# An antibody Fv against a Marinimicrobia thioredoxin domain

## The starting design and how it sat

The target was a thioredoxin domain-containing protein from a Marinimicrobia bacterium, possibly just one domain of it. The binder was an antibody Fv, with heavy (HC) and light (LC) chains each numbered sequentially.

Target: MLQRKNESYTLRFVHRLWIFGFFFCFNCGGFELRLITVDELLREVRSYRGEKAVLVNIWATWCKPCVDEFPMIVNLENTEKDLKVIFVSADFIDNKKEVKKFLIQQNLKEDLFIKNQKDQKFIDGLHKDWTGALPFTILFGKTTGKVVDYWEGKRSKKEFLAAIRKTIK

Starting design: VH: QVQLVQSGAEVKKPGSSVKVSCKASGGNFKYNDYSWVRQAPGQGLEWMGSIDVYEGETNYAQKFQGRVTITADESTSTAYMELSSLRSEDTAVYYCARHEFFTPLHWGQGTLVTVSS VL: DIQMTQSPSSVSASVGDRVTITCRASQGIGSKLNWYQQKPGKAPKLLIYAAKGEISGVPSRFSGSGSGTDFTLTISSLQPEDFATYYCQQHKNGPTFGQGTKVEIK

Backbone model:
Amino acid sequence: MLQRKNESYTLRFVHRLWIFGFFFCFNCGGFELRLITVDELLREVRSYRGEKAVLVNIWATWCKPCVDEFPMIVNLENTEKDLKVIFVSADFIDNKKEVKKFLIQQNLKEDLFIKNQKDQKFIDGLHKDWTGALPFTILFGKTTGKVVDYWEGKRSKKEFLAAIRKTIK
Amino acid sequence: QVQLVQSGAEVKKPGSSVKVSCKASGGNFKYNDYSWVRQAPGQGLEWMGSIDVYEGETNYAQKFQGRVTITADESTSTAYMELSSLRSEDTAVYYCARHEFFTPLHWGQGTLVTVSS
Amino acid sequence: DIQMTQSPSSVSASVGDRVTITCRASQGIGSKLNWYQQKPGKAPKLLIYAAKGEISGVPSRFSGSGSGTDFTLTISSLQPEDFATYYCQQHKNGPTFGQGTKVEIK
């Protein structure tokens, strides 16, 4: 049962008042870094089948190549209308505050995740060929919802775009 | 911020045992793996063993098999390393390390154990 | 056991020098190798994970390379704070450290 906070009736009226500068604190109170298992992640991915291709990026605050490529990936979602990007932090939950700070700096607003599962179970559940090396990127097809491509390590914008074009079909 | 705080320095006689503690702050202790590494004066680093707190599994370096016991107490978020039948060559600084995604990012301050008669 | 052999055992170098430290595994370990820096009286500090993975907050002058059995840590332009002892460690099977490389002021 998916029960969110009881804000449904207040959200309806507050959204209509945004023009008056009443857009305060919805992201403050509703800006949640969600704990996630691999099964829950795959469920999120499957919800986009038929609508968008999904790029999942597993990163950590201590992983410099993850952090370095992050802004480029954020920009890809802004320019590719048929692409959904999901970032999942592999930081332990005790680093949740720093993860949240980084994501806010990237101007991300929704679907913000941190892993809450034993490392090996998360790795094995996401892809059998993933060694656990970060960053890890995995692409799910728009139509099929199936894995189209994946890689370990940092890649260029050109390499990301080439893979995404194959995935959007 | 993650901190690993180890117990204080100890002076021990040959033949006795020592138990070094490593208290972790923050996080979910049972999802962490902990390892123990020692360093004799003027020498290199030596891996002693590790514990997977979630599964309760331990692994020990062959050199220490039978003398080292690594345990964890979830109620206090504390890992322990006990070394028995101490000899003078066990004089070393003992470090604990907490692994994050297979990576030992967090280290304790070290505990000096001196074994002398 | 997988033995790790570091070379050289010590390096005498000046600020600004390029320093190269090698580590050889007795059998293939893929990329399952870490590099550490240790200063006297301090715990080891992780510099490089997975042979060449950079750590946030570690200066970019530190880089790792290699796979299989032969690995290299490079300091592109040595700084005063880099005088320390460096260790490799394999973690494929029964983790083991190299014997260390001491980088000293010339």

All structures and binding effects here are model predictions, and experiments might show otherwise.

HC Phe101, in CDR-H3, sat among target Ala90, Lys115, Asp119, Ile123, Trp130, Gly132 and Leu134. HC Asp33 and Asp52 formed salt bridges with target Lys118, and HC Arg98 formed one with target Asp94. LC Tyr49 and CDR-L2 gathered around target Trp62 and its neighbors.

## The Trp62 loop and the Ile93 edge

The first variant, LC I55K, was disfavored by the calculation. LC Ile55 had packed against target Trp62, and with lysine the complex could not be placed reliably. A charged, flexible chain was probably a poor substitute for a compact hydrophobic one beside the indole ring.

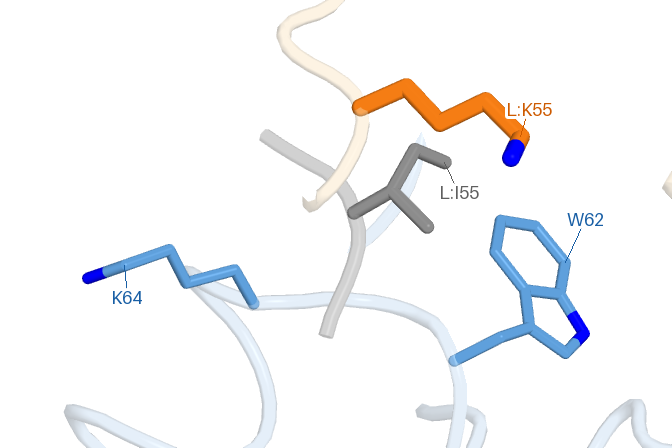
LC I55K near target Trp62 and Lys64, with the old side chain in gray, the new one in orange and target residues in blue. In every panel, a dashed line is a polar contact in that particular model; a bond that most other predictions lack is treated as absent in the text.

With HC N28F, predicted affinity was lower. HC Asn28, in CDR-H1, had only grazed target Ile93, and the phenylalanine version gave no trustworthy binding mode. So slight a contact does not explain the loss.

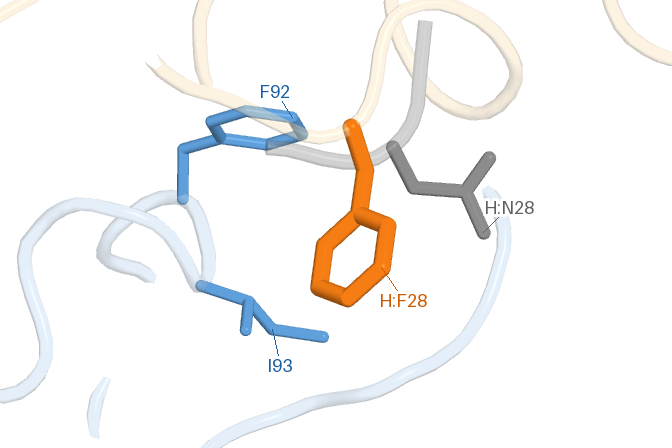
HC N28F near target Phe92 and Ile93.

The pair HC N28K/LC S56G was expected to hurt. Besides the faint touch of HC Asn28 on target Ile93, it altered LC Ser56, which had packed on target Trp62 and hydrogen-bonded to the backbone of Thr61, Trp62 and Lys64. The new arrangement was uncertain. Losing the serine hydroxyl is a plausible cause, but the swaps were not tested separately.

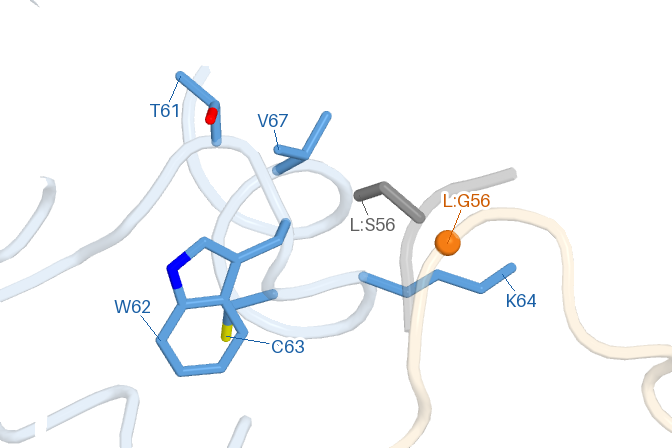
LC S56G beside target Thr61, Trp62, Cys63, Lys64 and Val67.

## The Ile123 pocket and the Lys118 loop

HC F101A made the design less likely to bind, by the model. The ring of HC Phe101 had filled a largely hydrophobic pocket including target Ile123, Trp130 and Leu134, while its backbone hydrogen-bonded to target Asp119. Alanine yielded no dependable pose, presumably because a methyl group leaves most of that space empty.

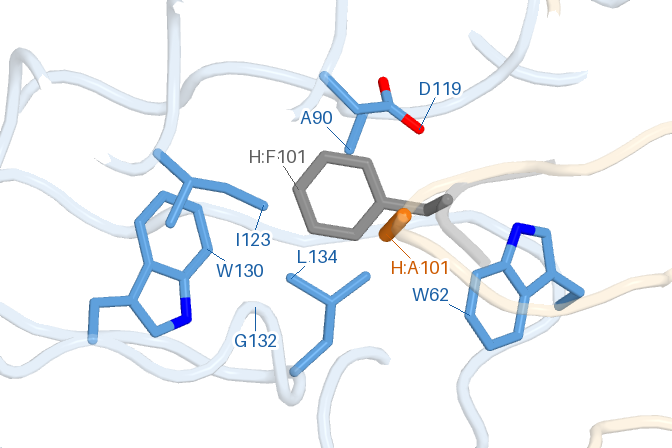
HC F101A among target Ala90, Asp119, Ile123, Trp130 and Leu134.

Predicted affinity was much lower for HC D52Y/Y54F. In CDR-H2, Asp52 had paired with target Lys118, and Tyr54 had brushed target Lys118 and Lys121. The model could not settle on a complex. Trading a carboxylate for a bulky ring may have both broken the salt bridge and crowded the lysine, though the share of each swap is unknown.

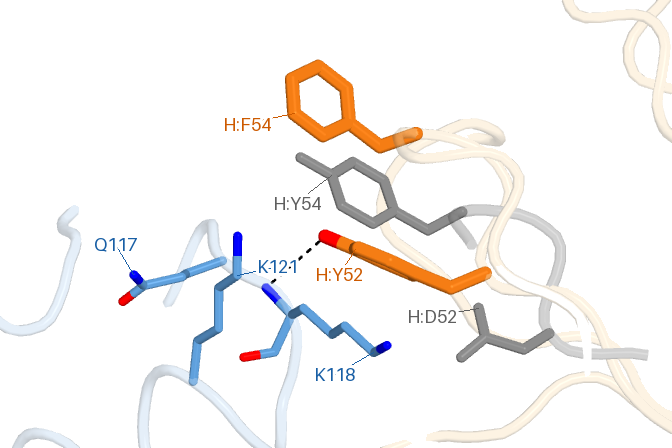
HC D52Y/Y54F near target Gln117, Lys118 and Lys121.

The calculation strongly disfavored HC Y31G. HC Tyr31 had rested against target Asn116, and the glycine variant had no well-defined placement. Removing the whole side chain likely cost packing and may also have loosened CDR-H1.

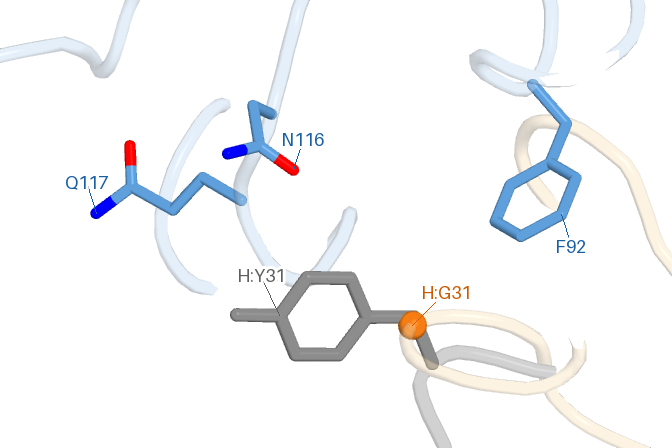
HC Y31G near target Phe92, Asn116 and Gln117.

HC F102S was predicted to be harmful. HC Phe102 had covered target Ile123, and with serine the docking became unreliable. A small polar group probably could not shield that hydrophobic surface.

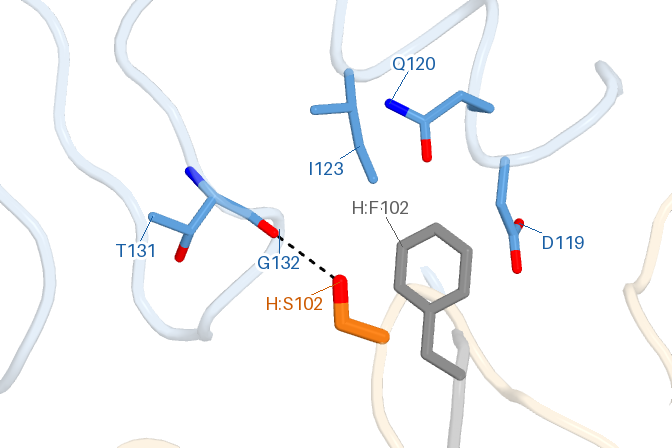
HC F102S near target Asp119, Gln120 and Ile123.

HC D52T was expected to hurt binding. Threonine cannot form the aspartate's salt bridge to target Lys118, and no convincing pose emerged. Since this swap stood alone and added little bulk, it suggested that the negative charge itself mattered.

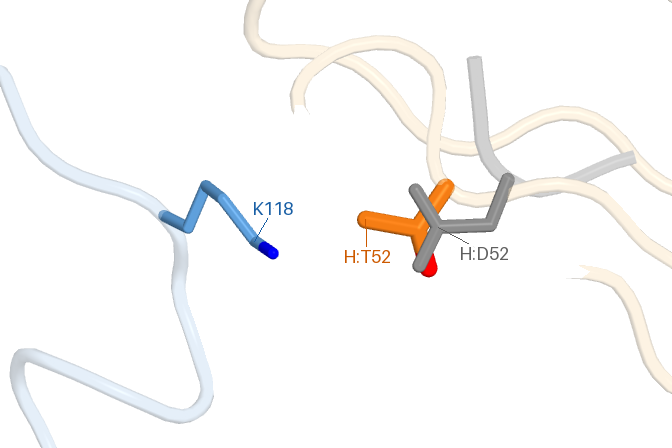
HC D52T beside target Lys118.

## Around Lys64 and Phe92

LC E54L was favored by the calculation and became the best design so far. Like the glutamate, leucine packed on target Lys64 and kept a backbone-to-backbone hydrogen bond with it, so the contacts alone do not explain the gain. The glutamate had formed no salt bridge there, and leucine may better suit the lysine's hydrocarbon stem.

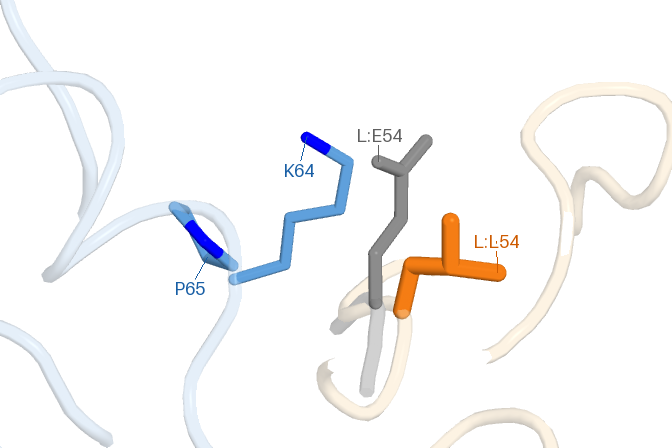
LC E54L beside target Lys64 and Pro65.

Adding HC E100S raised predicted affinity greatly, and the swap was carried forward with LC E54L. HC Glu100 had hydrogen-bonded to target Trp62 and the backbone of Phe92, but its charge lay close to target Asp94 (and to Asp91 in the starting model). Serine kept the packing on target Phe92 and bonded instead to the backbone of target Ala90. HC Leu105 and His106 also came to rest on that phenylalanine. The small neutral residue probably relieved charge repulsion and let CDR-H3 settle closer.

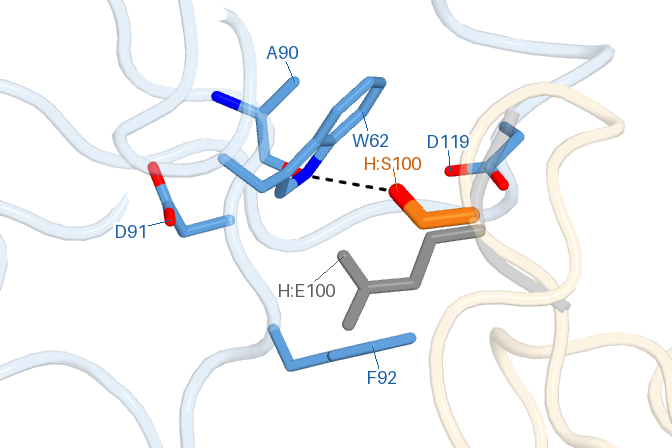
HC E100S among target Trp62, Ala90, Asp91, Phe92 and Asp119.

## The rim of the interface

With HC Y31M/T103N added, the design was more likely to bind, by the model, and both swaps joined the best design so far. HC Tyr31 had by then lain along target Asn116, Gln117 and Lys118, whereas methionine packed only on Lys118. HC Thr103 had packed on target Trp62, which asparagine scarcely reached. The thinner contacts do not account for the gain, and neither swap can be credited alone. Set beside the glycine result, this suggested that HC position 31 needed a substantial side chain, though not necessarily a ring.

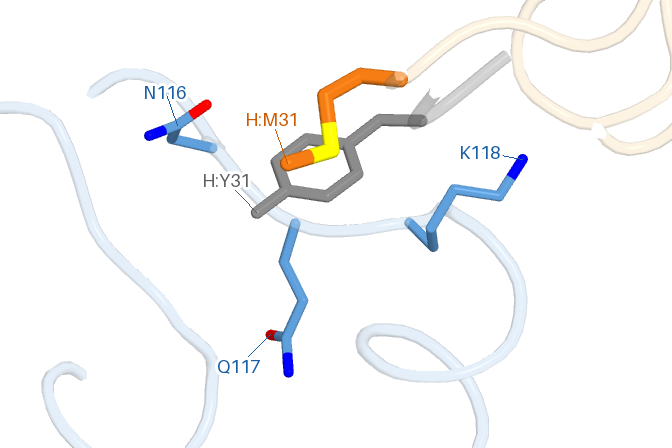
HC Y31M near target Asn116, Gln117 and Lys118.

LC I55V was predicted to be harmless but no help, and was not kept. Valine only skimmed target Trp62 and Lys64, where isoleucine had packed against the tryptophan. Slightly less hydrophobic bulk seemed acceptable here, unlike the earlier lysine.

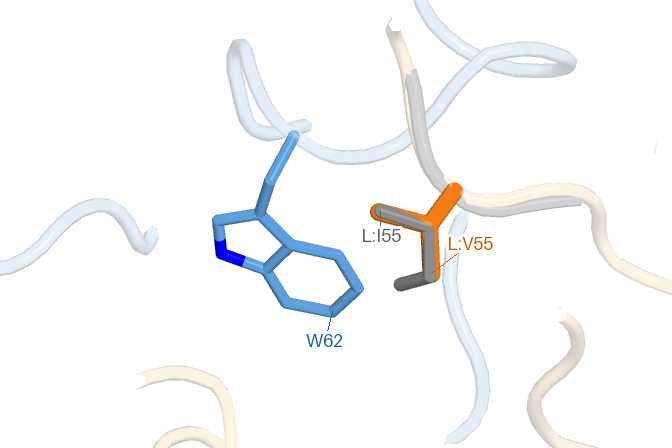
LC I55V beside target Trp62.

HC Y54E left predicted affinity about the same, so tyrosine stayed. Glutamate packed on target Lys118 as tyrosine had, and HC Met31 gained a contact with target Asn116. No new salt bridge appeared, perhaps because HC Asp33 and Asp52 already served the lysine.

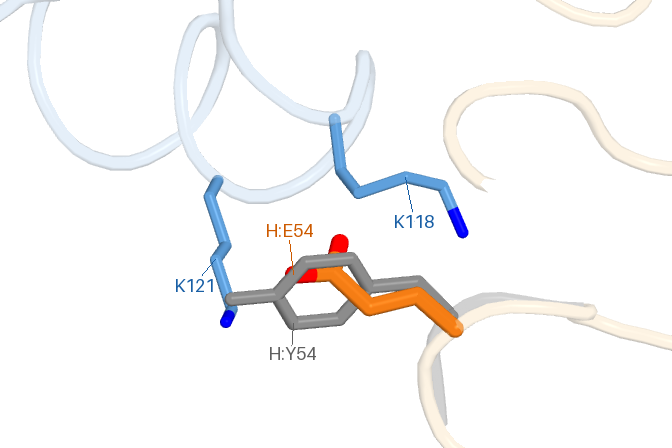
HC Y54E near target Lys118 and Lys121.

The calculation was indifferent to HC Y54T, which was set aside. Threonine also preserved the packing on target Lys118, so the aromatic ring appeared dispensable. That tolerance hinted that D52Y was the more damaging half of the earlier pair.

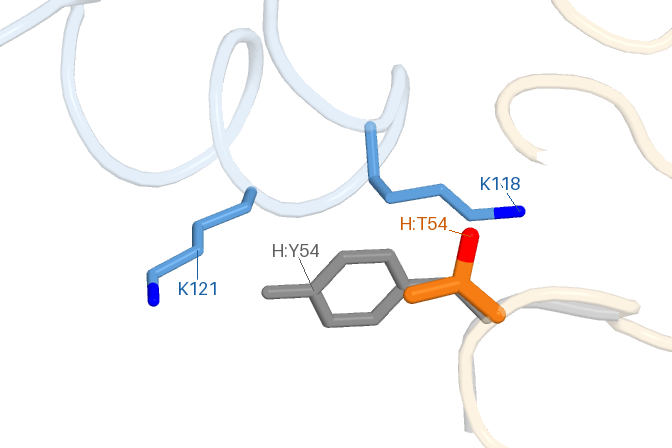
HC Y54T near target Lys118 and Lys121.

HC G26R was expected neither to help nor to hurt, and was not adopted. HC Gly26 had lain just within reach of target Asp94, but arginine made no lasting contact with the target. An opposite charge in the neighborhood was evidently not enough to form a salt bridge.

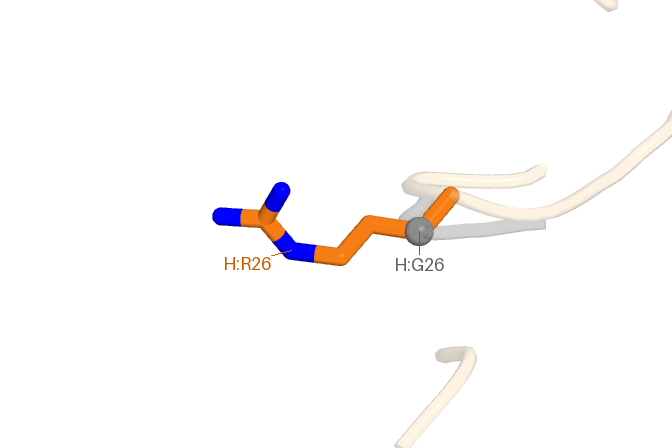
HC G26R, with no target residue close enough to be drawn.

## The final design and what the target wants

The best design overall carried HC Y31M/E100S/T103N and LC E54L. Its predicted affinity was far higher than that of the start, and its interface was modelled with confidence.

Final design: VH: QVQLVQSGAEVKKPGSSVKVSCKASGGNFKMNDYSWVRQAPGQGLEWMGSIDVYEGETNYAQKFQGRVTITADESTSTAYMELSSLRSEDTAVYYCARHSFFNPLHWGQGTLVTVSS VL: DIQMTQSPSSVSASVGDRVTITCRASQGIGSKLNWYQQKPGKAPKLLIYAAKGLISGVPSRFSGSGSGTDFTLTISSLQPEDFATYYCQQHKNGPTFGQGTKVEIK

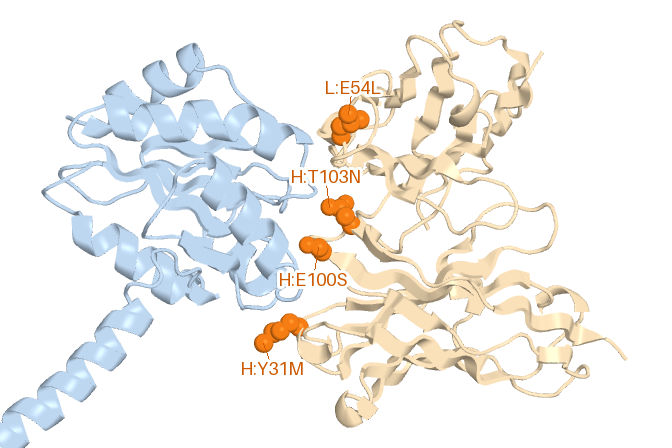
The whole final complex, with the target in pale blue, the binder in pale orange and side chains that differ from the start as orange spheres.

The predictions favored large hydrophobic side chains at HC 101 and 102, filling the pocket by target Trp130 and Leu134 and covering Ile123. Next to them, HC 100 did much better as a small, neutral hydrogen-bond donor than as an acid near target Asp91 and Asp94. Negative charge belonged instead at HC 52, facing target Lys118. The salt bridges from HC Asp33 and Arg98 persisted but were never tested by a swap.

Along target Trp62 and Lys64, the model favored leucine at LC 54 and isoleucine or valine at LC 55. LC Ser56 looked worth keeping for its hydrogen bonds to the target backbone, although it was changed only in a pair. HC 31 accepted tyrosine or methionine, while HC 54 and 26 tolerated change without gain.

The changes to avoid, by these predictions, were shrinking either CDR-H3 phenylalanine, removing the charge at HC 52, and placing glycine at HC 31, lysine at LC 55 or phenylalanine at HC 28.